A binder for this site had to grip a largely helical surface on which small and nonpolar side chains lay among charged ones. The chemical problem was to bury that surface without crowding it or stranding polar groups away from water. The target was a glycosyl transferase family 3 N-terminal domain-containing protein from unclassified candidate division NC10, possibly a single domain of it, and the binder was a nanobody. All structures and binding effects described here came from computation rather than measurement.

Target sequence: MEENGIVELTRDEIVEMIERGAKHRLNMSARQLVEAYRSGRLENPGAVADLLAFASLLLESDPLFVPA

Starting nanobody: QVKLEESGGGSVQTGGSLRLTCAASGRYSSLFNMGWFRQAPGKEREFVSGIRSSGSTTGYADSVKGRFTISRDNAKNTVDLQMNSLKPEDTAIYYCAAWLNLGLSDPNPQPAYWGQGTQVTVSS

Modelled complex:
């Protein structure tokens, strides 16, 4: 990967970024964040809009979006 | 942060047309589904129409099908609602909204961002 080139993220890298951000900012897992947003229980979705946008890059069938 | 600004509202007679525009700005705004909700006096806010970042329509409320058309210009980062054959029942504040599906296919979106609204008044 070139330092100044386009960086492609794997599914695992995307999920790890969401996990770290959600834990740090809200003390949530990535799954908890997604579920809170989807159910309308996330009080300030604007504060984590970048994490939500990253989640939107995952396949619609991703395990993050499917109940375990 | 995503900021949504509506324009194009106003007054028109029954049978007339208006075109609403929502301009989006901010990092990652191009990834959001966008669309319109409306709220008439004394009523709850209701979904009108939505459009995905891909440009495909997420749907229309039954009350506006065939009369309203949603479109998106990703180069300008705008979403338009063309409203034809307007009726007094369409009188409302129209709000632009932005949301992500995150695996949902439910047409009842949970918006992350809202505009301040623009008034549409249709007189008989």
């Amino acid at each position: 990967m070139e330092e100044n080139g386009i960086v492609e993220l794997t599914r695992d890298e995307i999920v790890e970024m969401i996990e770290r951000g959600a834990k740090h900012r809200l003390n949530m897992s990535a799954r908890q964040l997604v579920e809170a947003y989807r159910s309308g229980r996330l009080e300030n979705p604007g504060a984590v809009a970048d994490l939500l946008a990253f989640a939107s890059l995952l396949l619609e069938s991703d395990p993050l979006f499917v109940p375990a | 942060q995503v900021k949504l600004e509506e324009s194009g509202g106003g007054s028109v007679q029954t049978g007339g047309s208006l075109r609403l525009t929502c301009a989006a700005s901010g990092r990652y705004s191009s990834l959001f589904n966008m669309g319109w909700f409306r709220q008439a006096p004394g009523k709850e806010r209701e979904f009108v129409s939505g459009i995905r970042s891909s440009g495909s329509t997420t749907g229309y409320a039954d009350s506006v099908k065939g009369r309203f058309t949603i479109s998106r210009d990703n180069a300008k980062n705008t979403v338009d609602l063309q409203m034809n054959s307007l009726k007094p029942e369409d009188t409302a504040i129209y709000y632009c909204a932005a949301w992500l599906n995150l695996g949902l296919s439910d047409p009842n979106p949970q918006p992350a961002y809202w505009g301040q609204g623009t008034q549409v008044t249709v007189s008989s």

Numbering ran sequentially along each chain, without an antibody scheme. At the start, the binder's CDR1 loop placed Y28 and L31 against the target's stretch from D50 to L57. Its CDR3 loop contributed L100, L102, L104, Q110, A112 and Y113, several of them gathered around the target's Y37 and R38. Every substitution was made in the binder, on the best design so far.

## Candidate 1: positions 103 and 110

Changing G to V at position 103 and Q to M at position 110, both in CDR3, was expected to lower affinity sharply. G103 had only grazed the target's E60 and F65, while the backbone of Q110 had hydrogen-bonded to the target's Y37. No reliable complex emerged, and the two effects could not be separated.

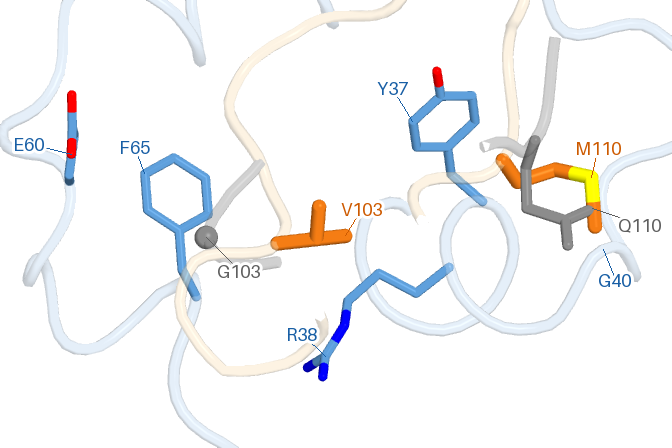
G to V at 103 and Q to M at 110, with old side chains gray, new ones orange, and target residues, including Y37, E60 and F65, blue. Here and below, any dashes link polar atoms that lie close in one sampled model; some don't hold up in repeat predictions, and the text doesn't count them.

## Candidate 2: position 103

For predicted binding, G to E at position 103 was a large step backward. The model could not place this variant with confidence. Glutamate might have been repelled by the target's E60, or the loop might have needed glycine's small size and backbone freedom.

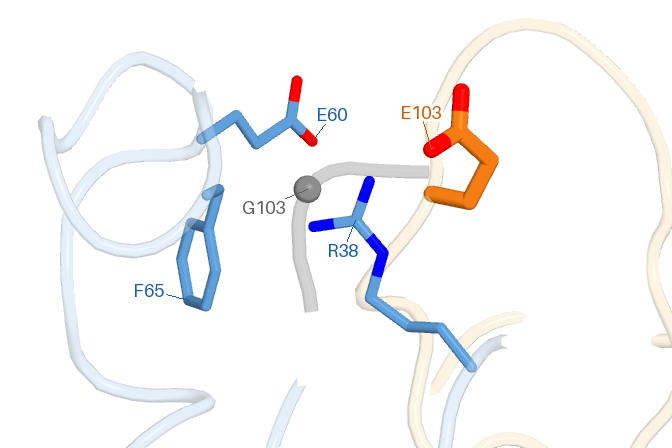
G to E at 103, laid onto the earlier pose beside target R38, E60 and F65.

## Candidate 3: position 110

Q to V at position 110 likely left complex formation about the same in the model, and was not kept. Valine preserved the hydrogen bond to the target's Y37. Because that bond used the binder's backbone, the glutamine side chain appeared dispensable.

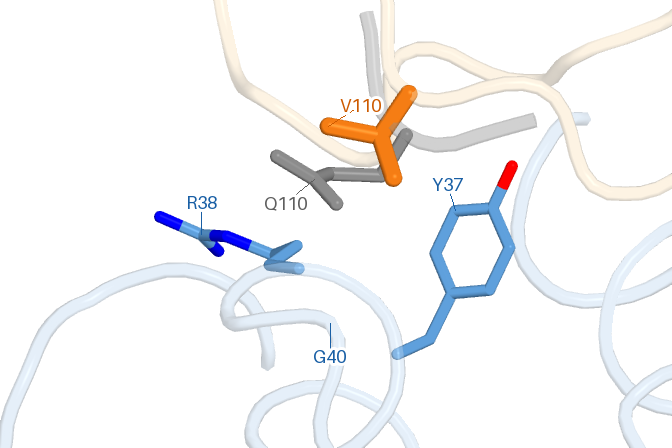
Q to V at 110, with target Y37, R38 and G40.

## Candidate 4: position 28

Y to S at position 28, in CDR1, was expected to lower affinity. Tyrosine had rested against the target's D50, A53 and F54, whereas the serine variant found no dependable pose. A small hydroxyl-bearing side chain probably could not replace the ring's broad surface.

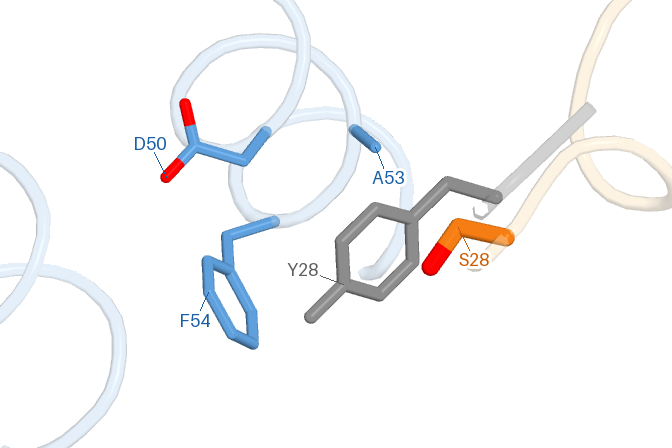
Y to S at 28, with target D50, A53 and F54.

## Candidate 5: positions 102 and 103

In terms of modelled binding, L to N at position 102 with G to L at position 103 was a major setback. L102 had nestled among the target's Y37, R38, A55, S56 and F65, its backbone hydrogen-bonding to R38. The variant's placement was uncertain. A polar amide plausibly suited this pocket poorly, although the loss of glycine could also have been responsible.

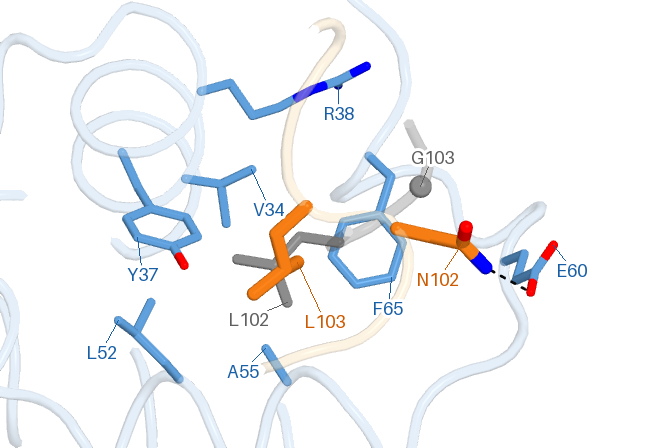
L to N at 102 and G to L at 103, with target Y37, R38, A55, E60 and F65.

## Candidate 6: position 28

Y to N at position 28 was predicted to disfavor complex formation. No credible arrangement replaced tyrosine's contacts with the target's D50, A53 and F54. Like serine, asparagine offered hydrogen bonding where nonpolar area seemed more useful.

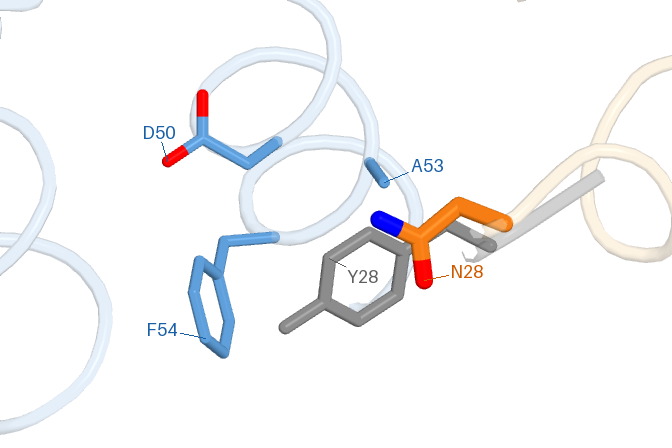
Y to N at 28, with target D50, A53 and F54.

## Candidate 7: positions 28 and 113

Y to R at position 28 with Y to H at position 113 was expected to weaken affinity greatly. The pair removed the ring beside the target's F54 and altered the CDR3 ring lying on its G46 and A49. Arginine might in principle have paired with the target's D50, but no trustworthy pose supported that idea.

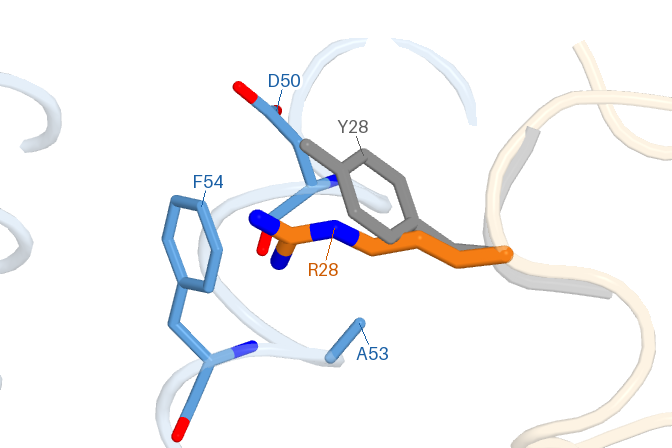
Y to R at 28, laid onto the earlier pose beside target D50, A53 and F54.

## Candidate 8: positions 31 and 103

L to R at position 31 with G to V at position 103 was a step backward in computed binding. The binder's L31 had met the target's L57 in a simple hydrophobic contact, and the variant could not be positioned reliably. Either the new charge or the less flexible CDR3 might have been at fault.

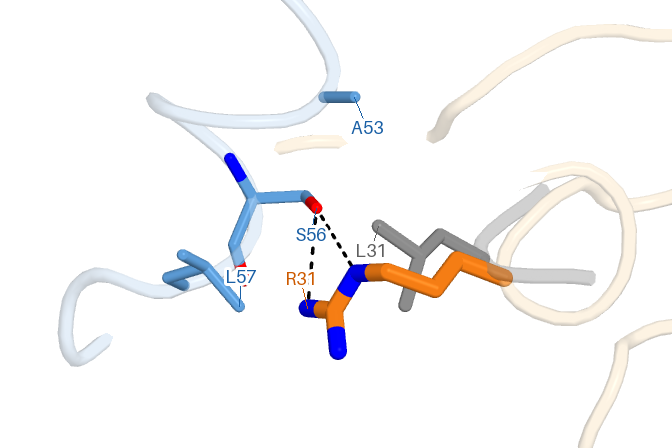
L to R at 31, with target A53, S56 and L57.

## Candidate 9: positions 100 and 103

L to Y at position 100 with G to L at position 103 was predicted to disfavor the complex strongly. L100 had lain against the target's L52 and S56, with a backbone hydrogen bond to Y37. The binding geometry was left unresolved, and with glycine also replaced, little could be learned about tyrosine itself.

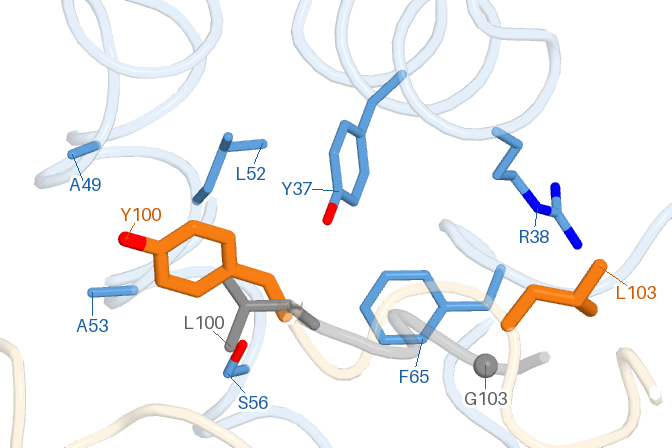
L to Y at 100 and G to L at 103, with target Y37, L52, S56 and F65.

## Candidate 10: positions 28 and 100

Y to F at position 28 with L to F at position 100 was expected to raise affinity. F28 retained the contacts with the target's D50, A53 and F54, suggesting that the hydroxyl was unnecessary. F100 kept leucine's interactions and added packing against the target's Y37 and A53. The binder's Y113 also settled against the target's P45 and hydrogen-bonded to its backbone.

Broader nonpolar coverage was a plausible explanation, though neither substitution was tested alone. Both were carried forward in the new best design so far.

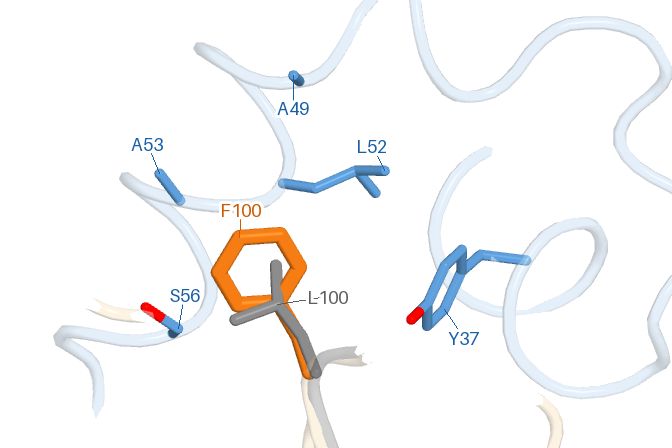
L to F at 100, with target Y37, A49, L52, A53 and S56.

## Candidate 11: position 102

For predicted binding, L to F at position 102 fell far behind the best design so far. Leucine's close fit between the target's Y37, A55 and F65 gave way to an uncertain pose. Since phenylalanine is also hydrophobic, the pocket probably selected for size and shape as well.

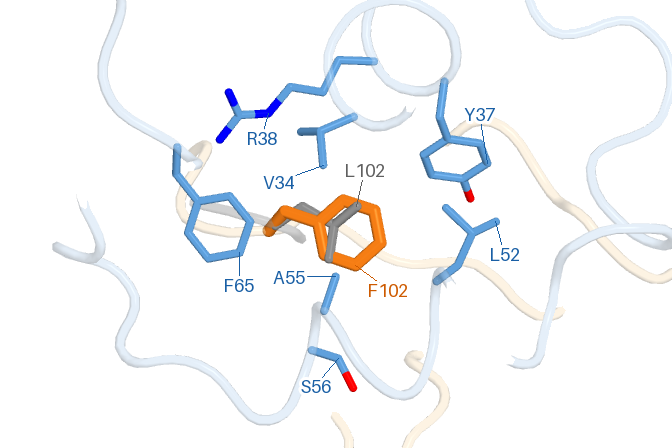
L to F at 102, with target Y37, R38, A55, S56 and F65.

## Candidate 12: position 112

A to I at position 112, in CDR3, was predicted to favor complex formation strongly. Alanine had touched the target's Y37 and P45; isoleucine kept both and reached L52, apparently filling spare hydrophobic space. The binder's Q110 gained packing against Y37, while Y113 lost its packing and hydrogen bond with P45. Better burial seemed to outweigh that loss, and I112 joined F28 and F100 in the best design so far.

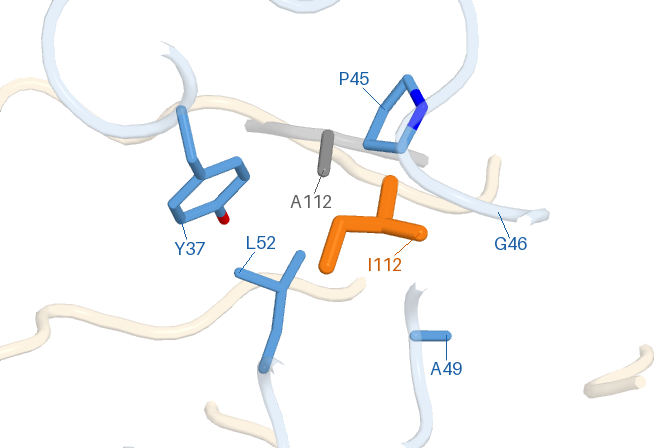
A to I at 112, with target Y37, P45 and L52.

## Candidate 13: positions 102 and 104

L to K at position 102 with L to Y at position 104 was expected to reduce affinity substantially. L102 by now also touched the target's V34, and L104 leaned on its R38. No convincing complex was obtained. Burying lysine near an arginine would probably have been costly, but the tyrosine's share remained unknown.

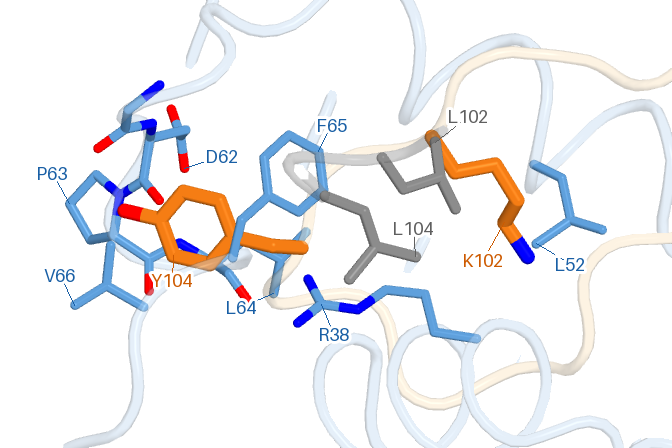
L to K at 102 and L to Y at 104, laid onto the earlier pose near target R38, L52 and F65.

## Candidate 14: positions 105 and 112

In terms of modelled binding, S to D at position 105 with I to A at position 112 was a large retreat. Serine had made no steady contact, and aspartate merely brushed the target's R38. Alanine no longer reached the target's L52, while the binder's L104 and Q110 lost their packing on R38 and Y37, respectively. The binder's Y113 regained its hydrogen bond to P45 without rescuing the design. Undoing the isoleucine gain could have explained much of the decline.

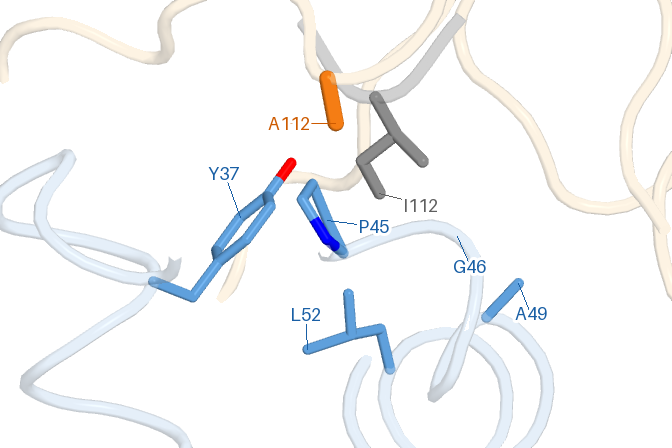
I to A at 112, with target Y37, P45 and L52.

## Candidate 15: positions 31 and 112

L to W at position 31 with I to S at position 112 likely hindered the modelled complex severely. Tryptophan kept the contact with the target's L57 and added A53, but serine fell short of L52. The binder's Q110 lost its packing and hydrogen bond with Y37, and L104 left R38. New contacts from the binder's F100 and Y113 did not compensate, again suggesting a need for nonpolar bulk at 112.

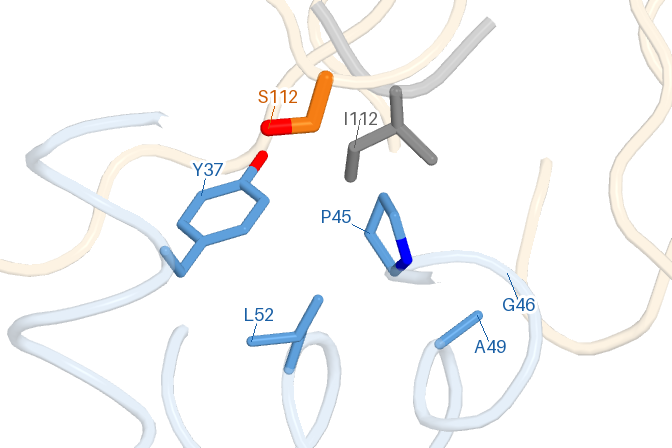
I to S at 112, with target Y37, P45 and L52.

## Candidate 16: positions 31 and 100

L to R at position 31 with F to L at position 100 was expected to lower affinity steeply. The pair put a charge where leucine had met the target's L57 and removed the ring covering its L52, A53 and S56. The pose became unreliable, and either change might have eroded hydrophobic packing.

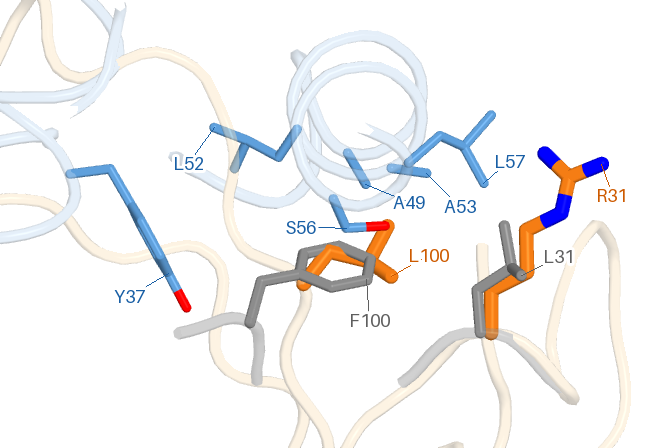
L to R at 31 and F to L at 100, laid onto the earlier pose beside target L52, A53, S56 and L57.

## Candidate 17: positions 103 and 112

For computed binding, G to W at position 103 with I to V at position 112 was a large step down. No firm placement was found. Valine might have been too short to reach the target's L52, but tryptophan was also suspect, since every candidate replacing G103 had fared worse.

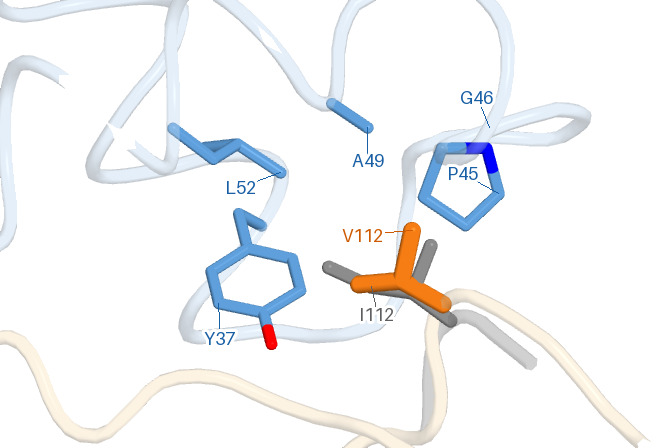
I to V at 112, with target Y37, P45 and L52.

## Candidate 18: position 102

L to R at position 102 was predicted to disfavor complex formation heavily. Arginine kept the contacts with the target's Y37 and R38 and added a hydrogen bond to the R38 backbone, but abandoned V34, A55, S56 and F65. The binder's L104 also lost its hold on R38. The extra bond apparently could not pay for a vacated pocket.

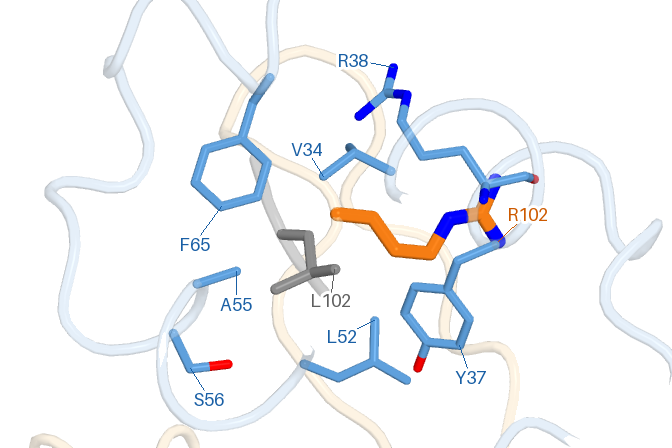
L to R at 102, with target V34, Y37, R38, A55 and F65.

## Candidate 19: positions 100 and 112

F to I at position 100 with I to D at position 112 was expected to cut affinity markedly. Both original side chains had pressed against the target's L52, and the variant yielded no dependable structure. A carboxylate in that nonpolar space was a likely liability, though losing the ring might have contributed.

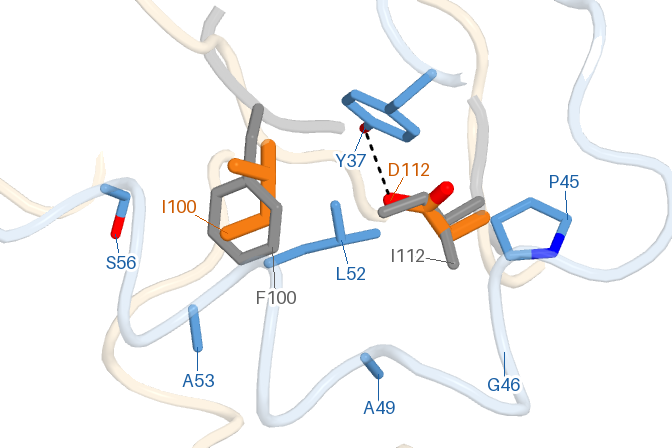
F to I at 100 and I to D at 112, with target Y37, P45, L52 and A53.

## What the target asked of a binder

The best design overall was candidate 12, carrying Y to F at position 28, L to F at position 100 and A to I at position 112. Its interface was modelled with confidence, and its predicted binding far exceeded that of the start.

Final nanobody: QVKLEESGGGSVQTGGSLRLTCAASGRFSSLFNMGWFRQAPGKEREFVSGIRSSGSTTGYADSVKGRFTISRDNAKNTVDLQMNSLKPEDTAIYYCAAWFNLGLSDPNPQPIYWGQGTQVTVSS

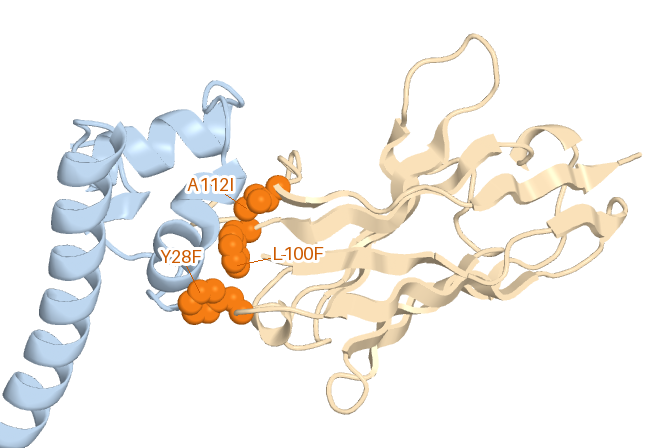
The final complex, with the target pale blue, the binder pale orange and side chains differing from the start as orange spheres.

The predictions favored nonpolar side chains fitted to the space available. In CDR3, that meant leucine at 102 in the pocket between the target's V34, Y37, R38, A55, S56 and F65, and isoleucine at 112 spanning its Y37, P45 and L52. They also favored phenylalanines at 100, over the target's L52 and A53, and at 28, over its D50 and A53, although these were supported only as a pair.

Backbone hydrogen bonds from binder positions 100, 102 and 110 held the target's Y37 and R38, with valine tolerated at 110. The binder's L31, L104 and Y113 completed the interface, but were never varied alone.

The changes to avoid, by these predictions, were replacing G103, putting charge or an aromatic ring at 102, placing small polar residues at 28, and shrinking the side chain at 112. An added hydrogen bond did not make up for lost hydrophobic packing.